# Side-chain swaps in a minibinder for a DUF3347 protein

The surface this binder covers has two parts. One is the target's N-terminal stretch, a loose tail leading into a largely hydrophobic helix. The other is a patch of loops near the C-terminus, where methionines mix with asparagines and lysines. The target is a DUF3347 domain-containing protein from Spirosomataceae, and the binder is an 88-residue chain with two helices joined by a loop.

Target sequence: MKTLKIAASIVFISLSNLAFSQHDHHASAHQKAETQREIKDLGKVDNAVREQIDKALQSYFEVKNALVATDGKLAKQKAKALSQLLKSIESSKLNAEQQQVYAKLSKELAFDAEHISETEDVAHQKDHFADLSKNMFQLVKVFKANASPVYYDYCPMAFNNKGGYWVSEQKEIANPYFGNKMLKCGSVKEAL

Starting binder: SEDERELRRQAAAALARIMAAARPAFDQRFEELAEENFQMMAEQWPDDDLDEMRRQVEEIGRENVEFLFEEYREKFRKALQAQLEAQL

The two are predicted to dock like this:
Amino acid sequence: MKTLKIAASIVFISLSNLAFSQHDHHASAHQKAETQREIKDLGKVDNAVREQIDKALQSYFEVKNALVATDGKLAKQKAKALSQLLKSIESSKLNAEQQQVYAKLSKELAFDAEHISETEDVAHQKDHFADLSKNMFQLVKVFKANASPVYYDYCPMAFNNKGGYWVSEQKEIANPYFGNKMLKCGSVKEAL
Amino acid sequence: SEDERELRRQAAAALARIMAAARPAFDQRFEELAEENFQMMAEQWPDDDLDEMRRQVEEIGRENVEFLFEEYREKFRKALQAQLEAQL
Repeated sequence: MKTLKIAASIVFISLSNLAFSQHDHHASAHQKAETQREIKDLGKVDNAVREQIDKALQSYFEVKNALVATDGKLAKQKAKALSQLLKSIESSKLNAEQQQVYAKLSKELAFDAEHISETEDVAHQKDHFADLSKNMFQLVKVFKANASPVYYDYCPMAFNNKGGYWVSEQKEIANPYFGNKMLKCGSVKEAL
Repeated sequence: SEDERELRRQAAAALARIMAAARPAFDQRFEELAEENFQMMAEQWPDDDLDEMRRQVEEIGRENVEFLFEEYREKFRKALQAQLEAQL
């Protein structure tokens, strides 16, 4: 009878993984994202562009609130509206440095908004919404575009303990990743 | 073949032993994270129904830990499958 030989490397993987943690991520990848968020002040931004970004932000809140209600059809519809508003932002009114920062953010925002608008599958929508949220907050923060206070929220249990961010128009936590299952999971990490 | 079936049986048994050995660490992790997350939420919402809050945190926390346990199983299943194929 043949005997399966199990490599010592499999034993090492087992031992190292016993110490695993799904806590907060550490390390270099997030340091790069943090460094990008600390891009210096872009100076005065054209008021029409700031107002257009704020309109897109209001449309983003409608996507968020649809996900809080676990309503994939509504999230799809609201993401289509958001996608259209993002395309209408007059980026030609930005200076060269502002356009460079805007181009990266707008490309990623458009990608995620479009993908949310192409499905009713809430799980798929939430995956894209997580990235949409990070980029929307960065866009609003860097261009100082919010007309009213906004809150950058975080739930550590989202995405199987990877954590999830979102932007909210209100201080009260209403979690878009869990909806009714854990509506109050979250805390405000930053306010603008 | 009979040799192939025997090696597959041994791989399955090895995986079962690995997962049984890992189970206590995953159960302990669930308890630790459930308490941490409950304290985080309870601090922010002290006037809420804290018993219901704890039940919600534990339910989702258990689902999260079981997802990670299954990821761990799949990682070792793939590693054992590669060992099996190399010895066929």

All structures and binding effects here are computed, not measured. Each candidate applies its swaps to the reference, the best design so far. Swaps always name binder positions.

## R29Y + F67W

R29, on the first helix, hydrogen-bonds to target S21 and the backbone of F20. F67, on the second, rests against target N160.

Versus the starting design, this candidate is probably a far weaker binder. It cannot be placed reliably on the target, so there are no new contacts to inspect. Either large ring might fit poorly, and the reference stays.

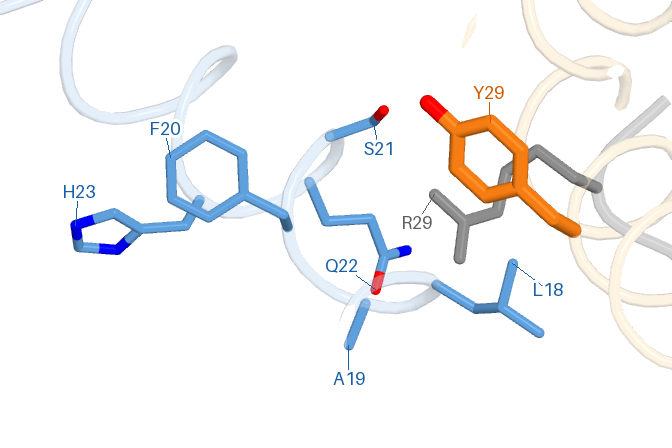
R29Y near target F20 and S21, with the old side chain gray, the new one orange and target residues blue. Only one of the repeated predictions is pictured each time, with dashes for its possible hydrogen bonds; some don't hold up in repeat predictions, and the text doesn't count them.

## W45Y + F67Y

W45, in the binder's loop, lies against target E172 and K184. F67 again starts beside target N160.

With these swaps, the complex is predicted to form more readily, and the candidate becomes the reference. Y45 stays against K184 and hydrogen-bonds to the target backbone at I173, while Y67 keeps the N160 contact. Tyrosine offers a flat ring with a hydroxyl at its tip, which plausibly suits this loop, though either swap could be responsible.

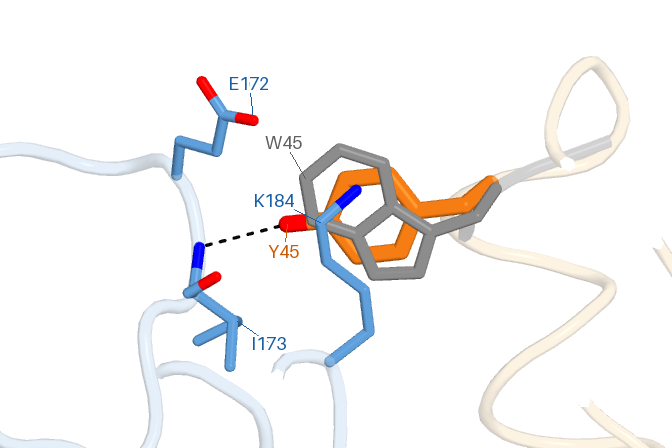
W45Y with target E172, I173 and K184.

## D3L + N64Q

D3 touches target K2. N64, midway along the second helix, contacts target N160 and hydrogen-bonds to both N161 and the M157 backbone.

This variant is expected to bind much less tightly than the reference. Q64 retains the backbone bond but loses N161, suggesting that an amide one carbon longer fits badly. L3 still touches K2, but without a complementary charge. Both swaps are dropped.

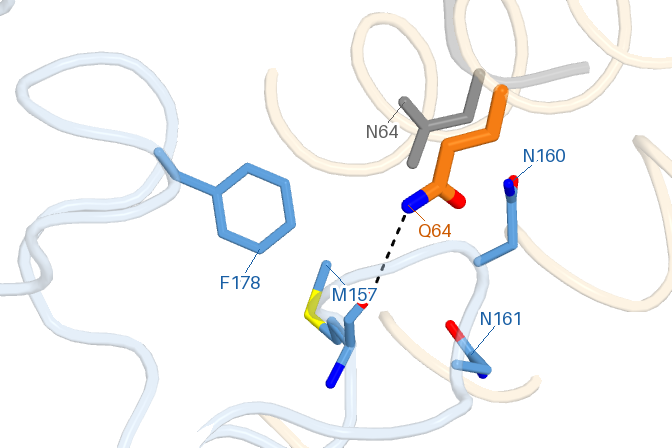
N64Q with target M157, N160, N161 and F178.

## D3E + M41Q

D3 sits by target K2, and M41, late in the first helix, lies across target M182, K184 and C185.

The candidate is probably the stronger binder, and both swaps carry forward. The new residues keep the same partners, so the contacts do not explain the gain. Glutamate may reach the lysine more easily, or glutamine may suit a partly polar site.

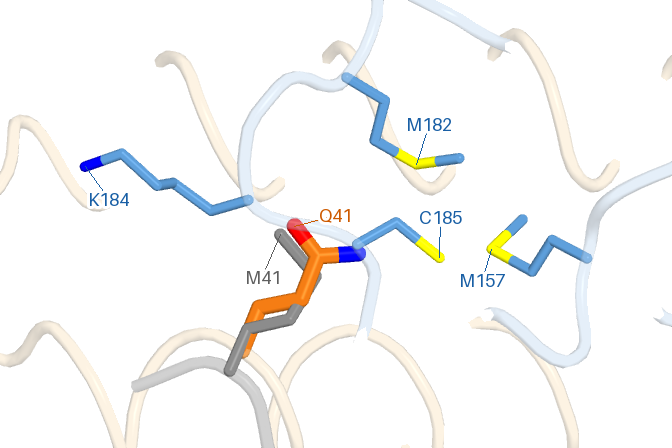
M41Q with target M157, M182, K184 and C185.

## A11I + K75N

Both positions are peripheral: A11 grazes target L4, and K75 grazes target N17.

The modelled complex forms about as readily as before, so the reference stands. Neither new side chain gets a firmer hold, and a few contacts with the target's tail slip away. The added bulk at position 11 apparently finds little to fill.

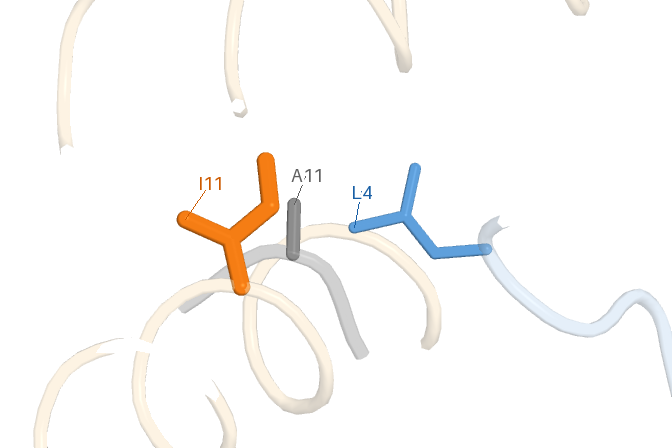
A11I beside target L4.

## R17K + Q41M + F76Y

Binder R17 has no lasting target contact. Q41 lies against target M182, K184 and C185, and F76 against target I10 and S14.

Predicted binding is much looser, and the swaps are discarded. K17 remains unengaged, M41 keeps the same neighbors, and Y76 adds target I13 and a hydrogen bond to target N17. These contacts do not account for the drop, although restoring methionine may undo part of the earlier gain.

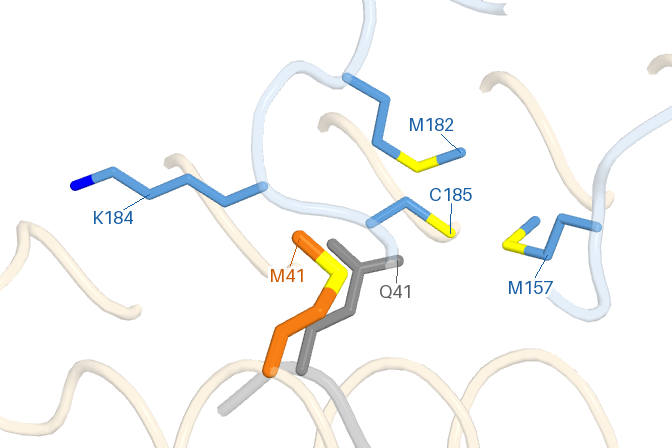
Q41M with target M157, M182, K184 and C185.

## R29H + Y67L

In the current reference, R29 only brushes target S21 and Q22, while Y67 leans on target N160.

This is probably the weaker binder, so the reference holds. H29 picks up target F20, but L67 scarcely reaches N160. A branched aliphatic group may be a poor substitute for a ring against that amide, though the histidine could also contribute.

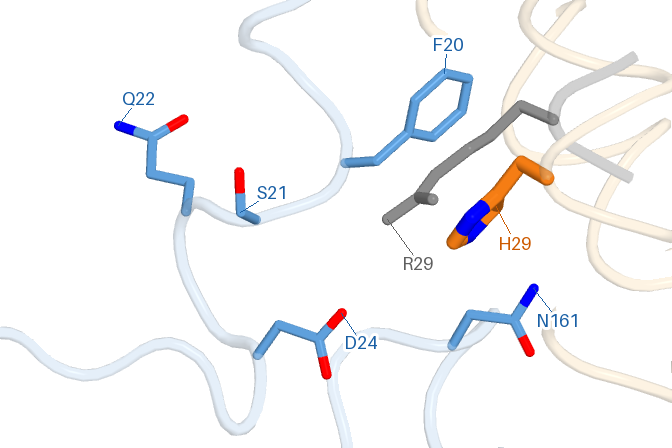
R29H with target F20, S21, Q22, D24 and N161.

## Q41M + N64H

Q41 contacts target M182, K184 and C185. N64 makes its hydrogen bonds to target N161 and the M157 backbone.

The complex is predicted to form far less readily, with no dependable binding arrangement, and neither swap is kept. Earlier designs docked with M41, so suspicion falls on histidine, whose ring may not reproduce asparagine's bonding geometry.

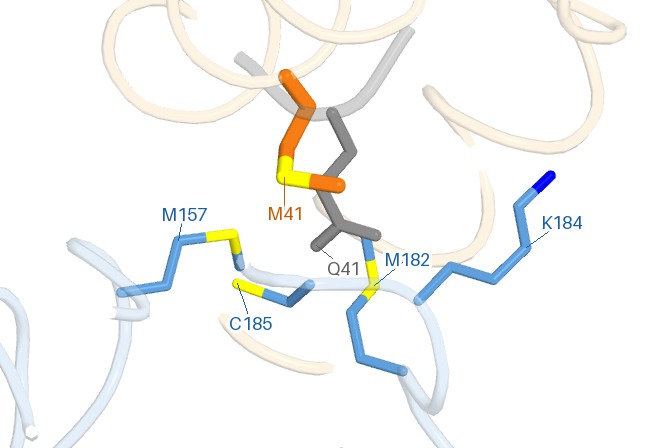
Q41M beside target M182, K184, C185 and M157.

## A25P + Q41L + L84A

A25 skims target L18, Q41 sits against target M182, K184 and C185, and L84 meets target L4.

This candidate is expected to bind much less tightly and is set aside. P25 gains contact with L18, but L41 and A84 both loosen from their partners, and Y45 loses its bond to the target backbone. Proline also removes a backbone hydrogen-bond donor and may distort the first helix, so there are several possible causes.

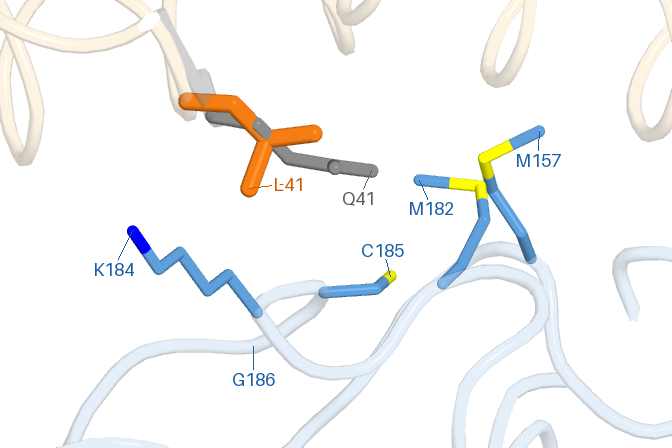
Q41L with target M157, M182, K184, C185 and G186.

## L33A + N64L

L33, on the first helix, touches target Q22. N64 bridges target N161 and the M157 backbone.

Versus the reference, the variant is probably far weaker, and it goes no further. No trustworthy placement emerges. Leucine is close to asparagine in shape but cannot make its hydrogen bonds, a likely cost, while alanine at 33 takes away hydrophobic bulk.

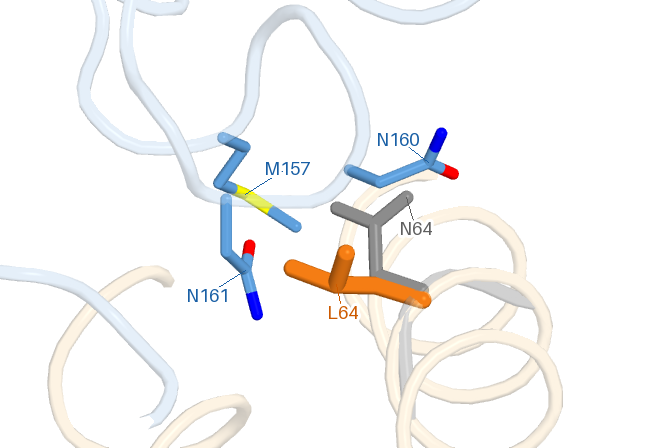
N64L, laid onto the earlier design's pose, with target M157, N160 and N161.

## A14L + E32I + L68E

Binder A14 makes glancing contact with target I6, as L68 does with target N161. E32 has no consistent partner on the target.

The complex is predicted to form more readily, and all three swaps enter the reference. L14 settles against I6, E68 hydrogen-bonds to N161, and I32 stays off the interface. Nearby, binder E71 gains a salt bridge to target K162, and K75 a hydrogen bond to target N17. Matching hydrophobic to hydrophobic and polar to polar plausibly helps, though no swap is isolated.

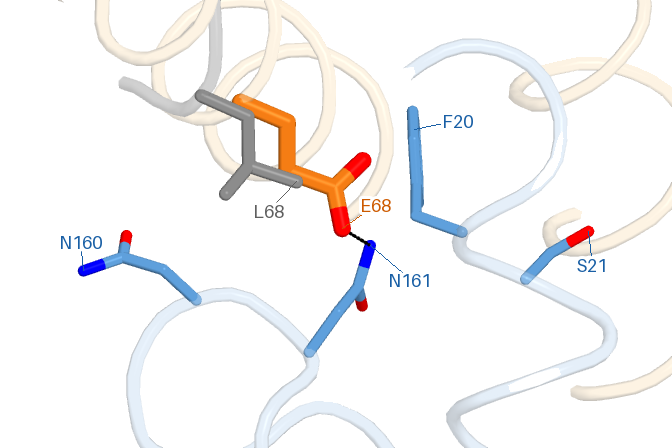
L68E with target F20, S21, N160 and N161.

## V57L + Q87E

V57 nestles against target M157 and M182. Q87, near the binder's end, touches target L4 and hydrogen-bonds to the backbone at T3 and K5.

Modelled binding is much less tight, so the reference remains. L57 keeps both methionines, but E87 loses the T3 bond, and binder E3 loses its salt bridge to target K2. Glutamate lacks glutamine's side-chain donor, which may loosen the tail. The larger leucine could also crowd its site.

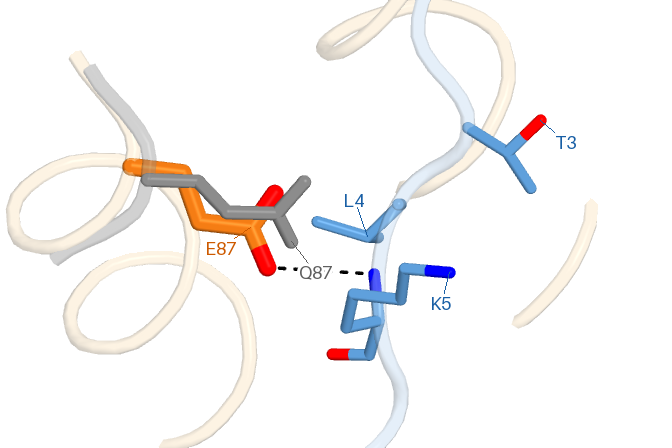
Q87E with target T3, L4 and K5.

## M40F + A79L

M40 fits against target P156, C185 and G186, while A79 faces target I10.

This candidate is probably the weaker binder and is not adopted. L79 still meets I10, but F40 trades methionine's partners for target S187, and binder Q44 loses its bond to the G186 backbone. A rigid ring may be unable to follow the contour that a flexible methionine does.

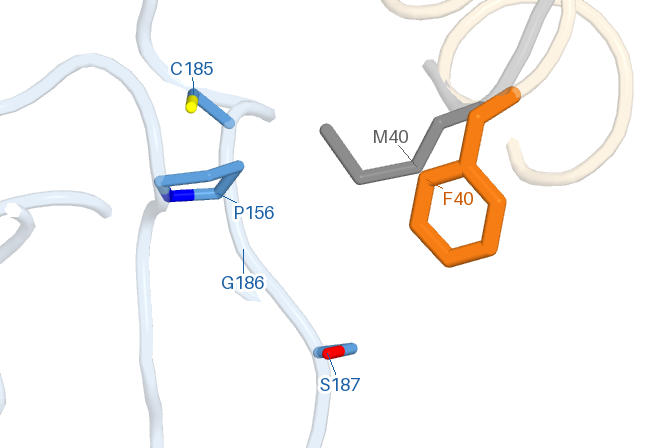
M40F with target P156, C185, G186 and S187.

## N37D + Y45F

N37 touches target M157. Y45 lies against target E172, I173 and K184 and hydrogen-bonds to the I173 backbone.

The computed complex forms less readily, leaving the reference in place. Without the hydroxyl, F45 loses that bond and the E172 contact, which fits a role for tyrosine's polar tip. D37, however, puts a charge beside M157 and may share the blame.

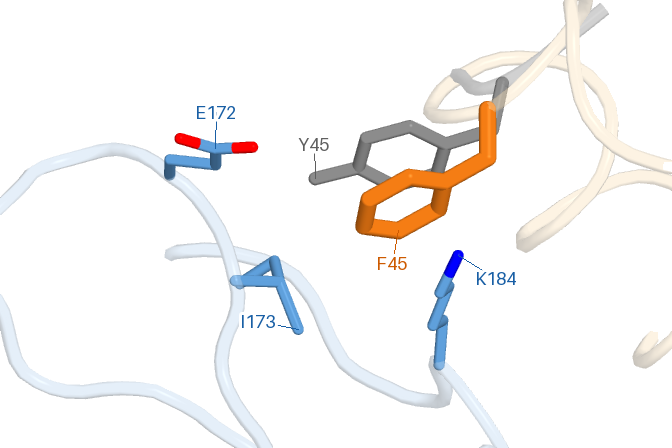
Y45F with target E172, I173 and K184.

## E3Y + N64Y

E3 forms a salt bridge with target K2, and N64 holds target N161 and the M157 backbone.

This variant is expected to bind far less tightly, and both swaps are dropped. Its position on the target is unresolved. It gives up a charge pair and puts a large ring where a small amide fits, and either could be costly.

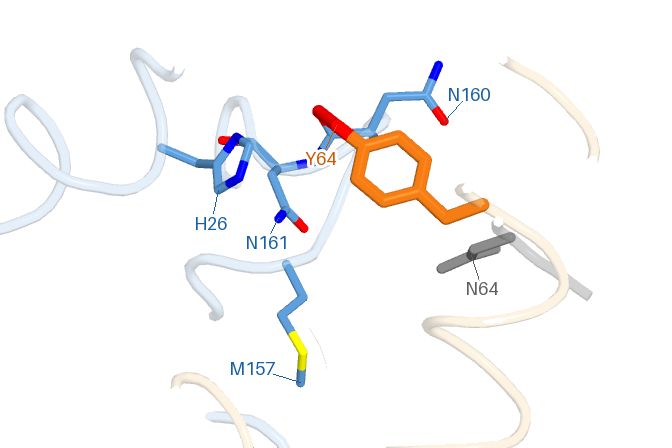
N64Y with target H26, M157, N160 and N161.

## E71D + L84F

E71 pairs with the charge of target K162, while L84 now only grazes target L4.

The candidate is probably as good a binder as the reference, which is retained. The shorter D71 loses the salt bridge, and F84 remains marginal to L4. That charge pair may be worth little, as is common when water can compete.

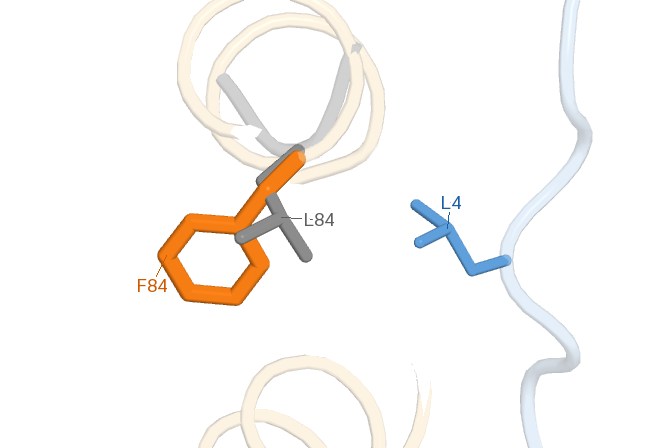
L84F beside target L4.

## F76L + Q83D

F76 covers I10, I13 and S14 on the target helix. Q83 touches target K5 and hydrogen-bonds to its backbone.

The complex is predicted to form about as readily, and the reference is unchanged. L76 keeps only I13, while D83 shifts to target I6 and A7, bonding to the A7 backbone. This region seems able to exchange one set of contacts for another.

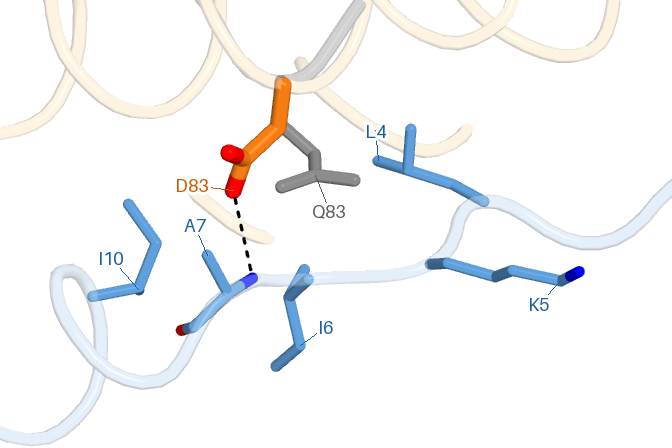
Q83D with target L4, K5, I6, A7 and I10.

## Q56I + Y72F

Q56 brushes target N180, K181 and M182. Y72 rests on target N17 and L18 and hydrogen-bonds to the side chain and backbone of target S14.

Predicted binding is less tight, so neither swap is kept. F72 stays near S14 and N17 but cannot make those bonds, while I56 meets target L183. The missing hydroxyl is a plausible cause, although V57 also loses target M157.

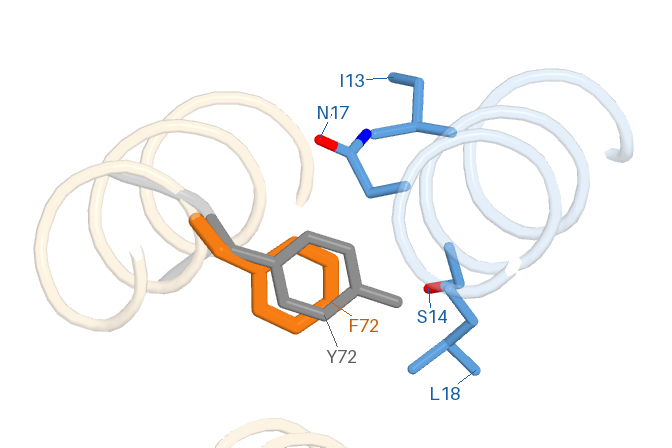
Y72F with target I13, S14, N17 and L18.

## What this target wants

The best design carries D3E + A14L + E32I + M41Q + W45Y + F67Y + L68E. It is predicted to bind far better than the start, with a confidently modelled interface.

Final binder: SEEERELRRQAAALLARIMAAARPAFDQRFEILAEENFQMQAEQYPDDDLDEMRRQVEEIGRENVEYEFEEYREKFRKALQAQLEAQL

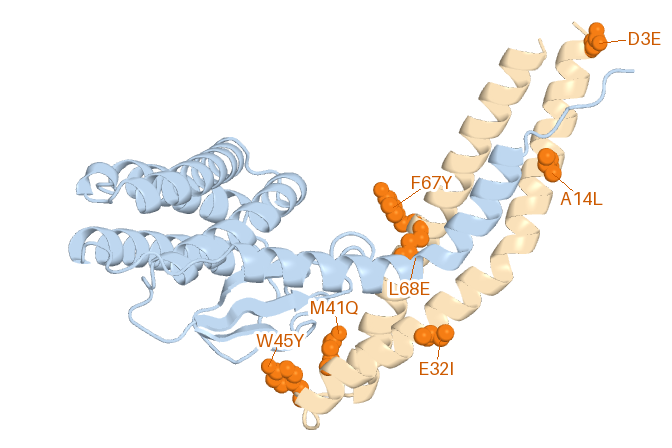
The final complex, with the target pale blue, the binder pale orange and side chains that differ from the start as orange spheres.

Every candidate combined swaps, so individual preferences are inferences. At the target's C-terminal loops, the predictions favor keeping binder N64, whose small amide links N161 and the M157 backbone. Every candidate replacing it falls far behind. Around it, they favor hydrophobic V57 and I60 against the target's methionines, flexible M40, glutamine at 41, tyrosines at 45 and 67, and a hydrogen-bond acceptor at 68.

Along the target's N-terminal stretch, they favor glutamate at binder position 3, hydrophobic side chains at 7, 14 and 76, a hydroxyl-bearing ring at 72, and glutamines at 10 and 87 to hold the tail's backbone. Positions 11, 71, 75, 83 and 84 look more forgiving. The predictions argue against proline within the first helix, a rigid ring at 40, and removing the polar groups that reach the target's backbone from 45, 64, 72 and 87.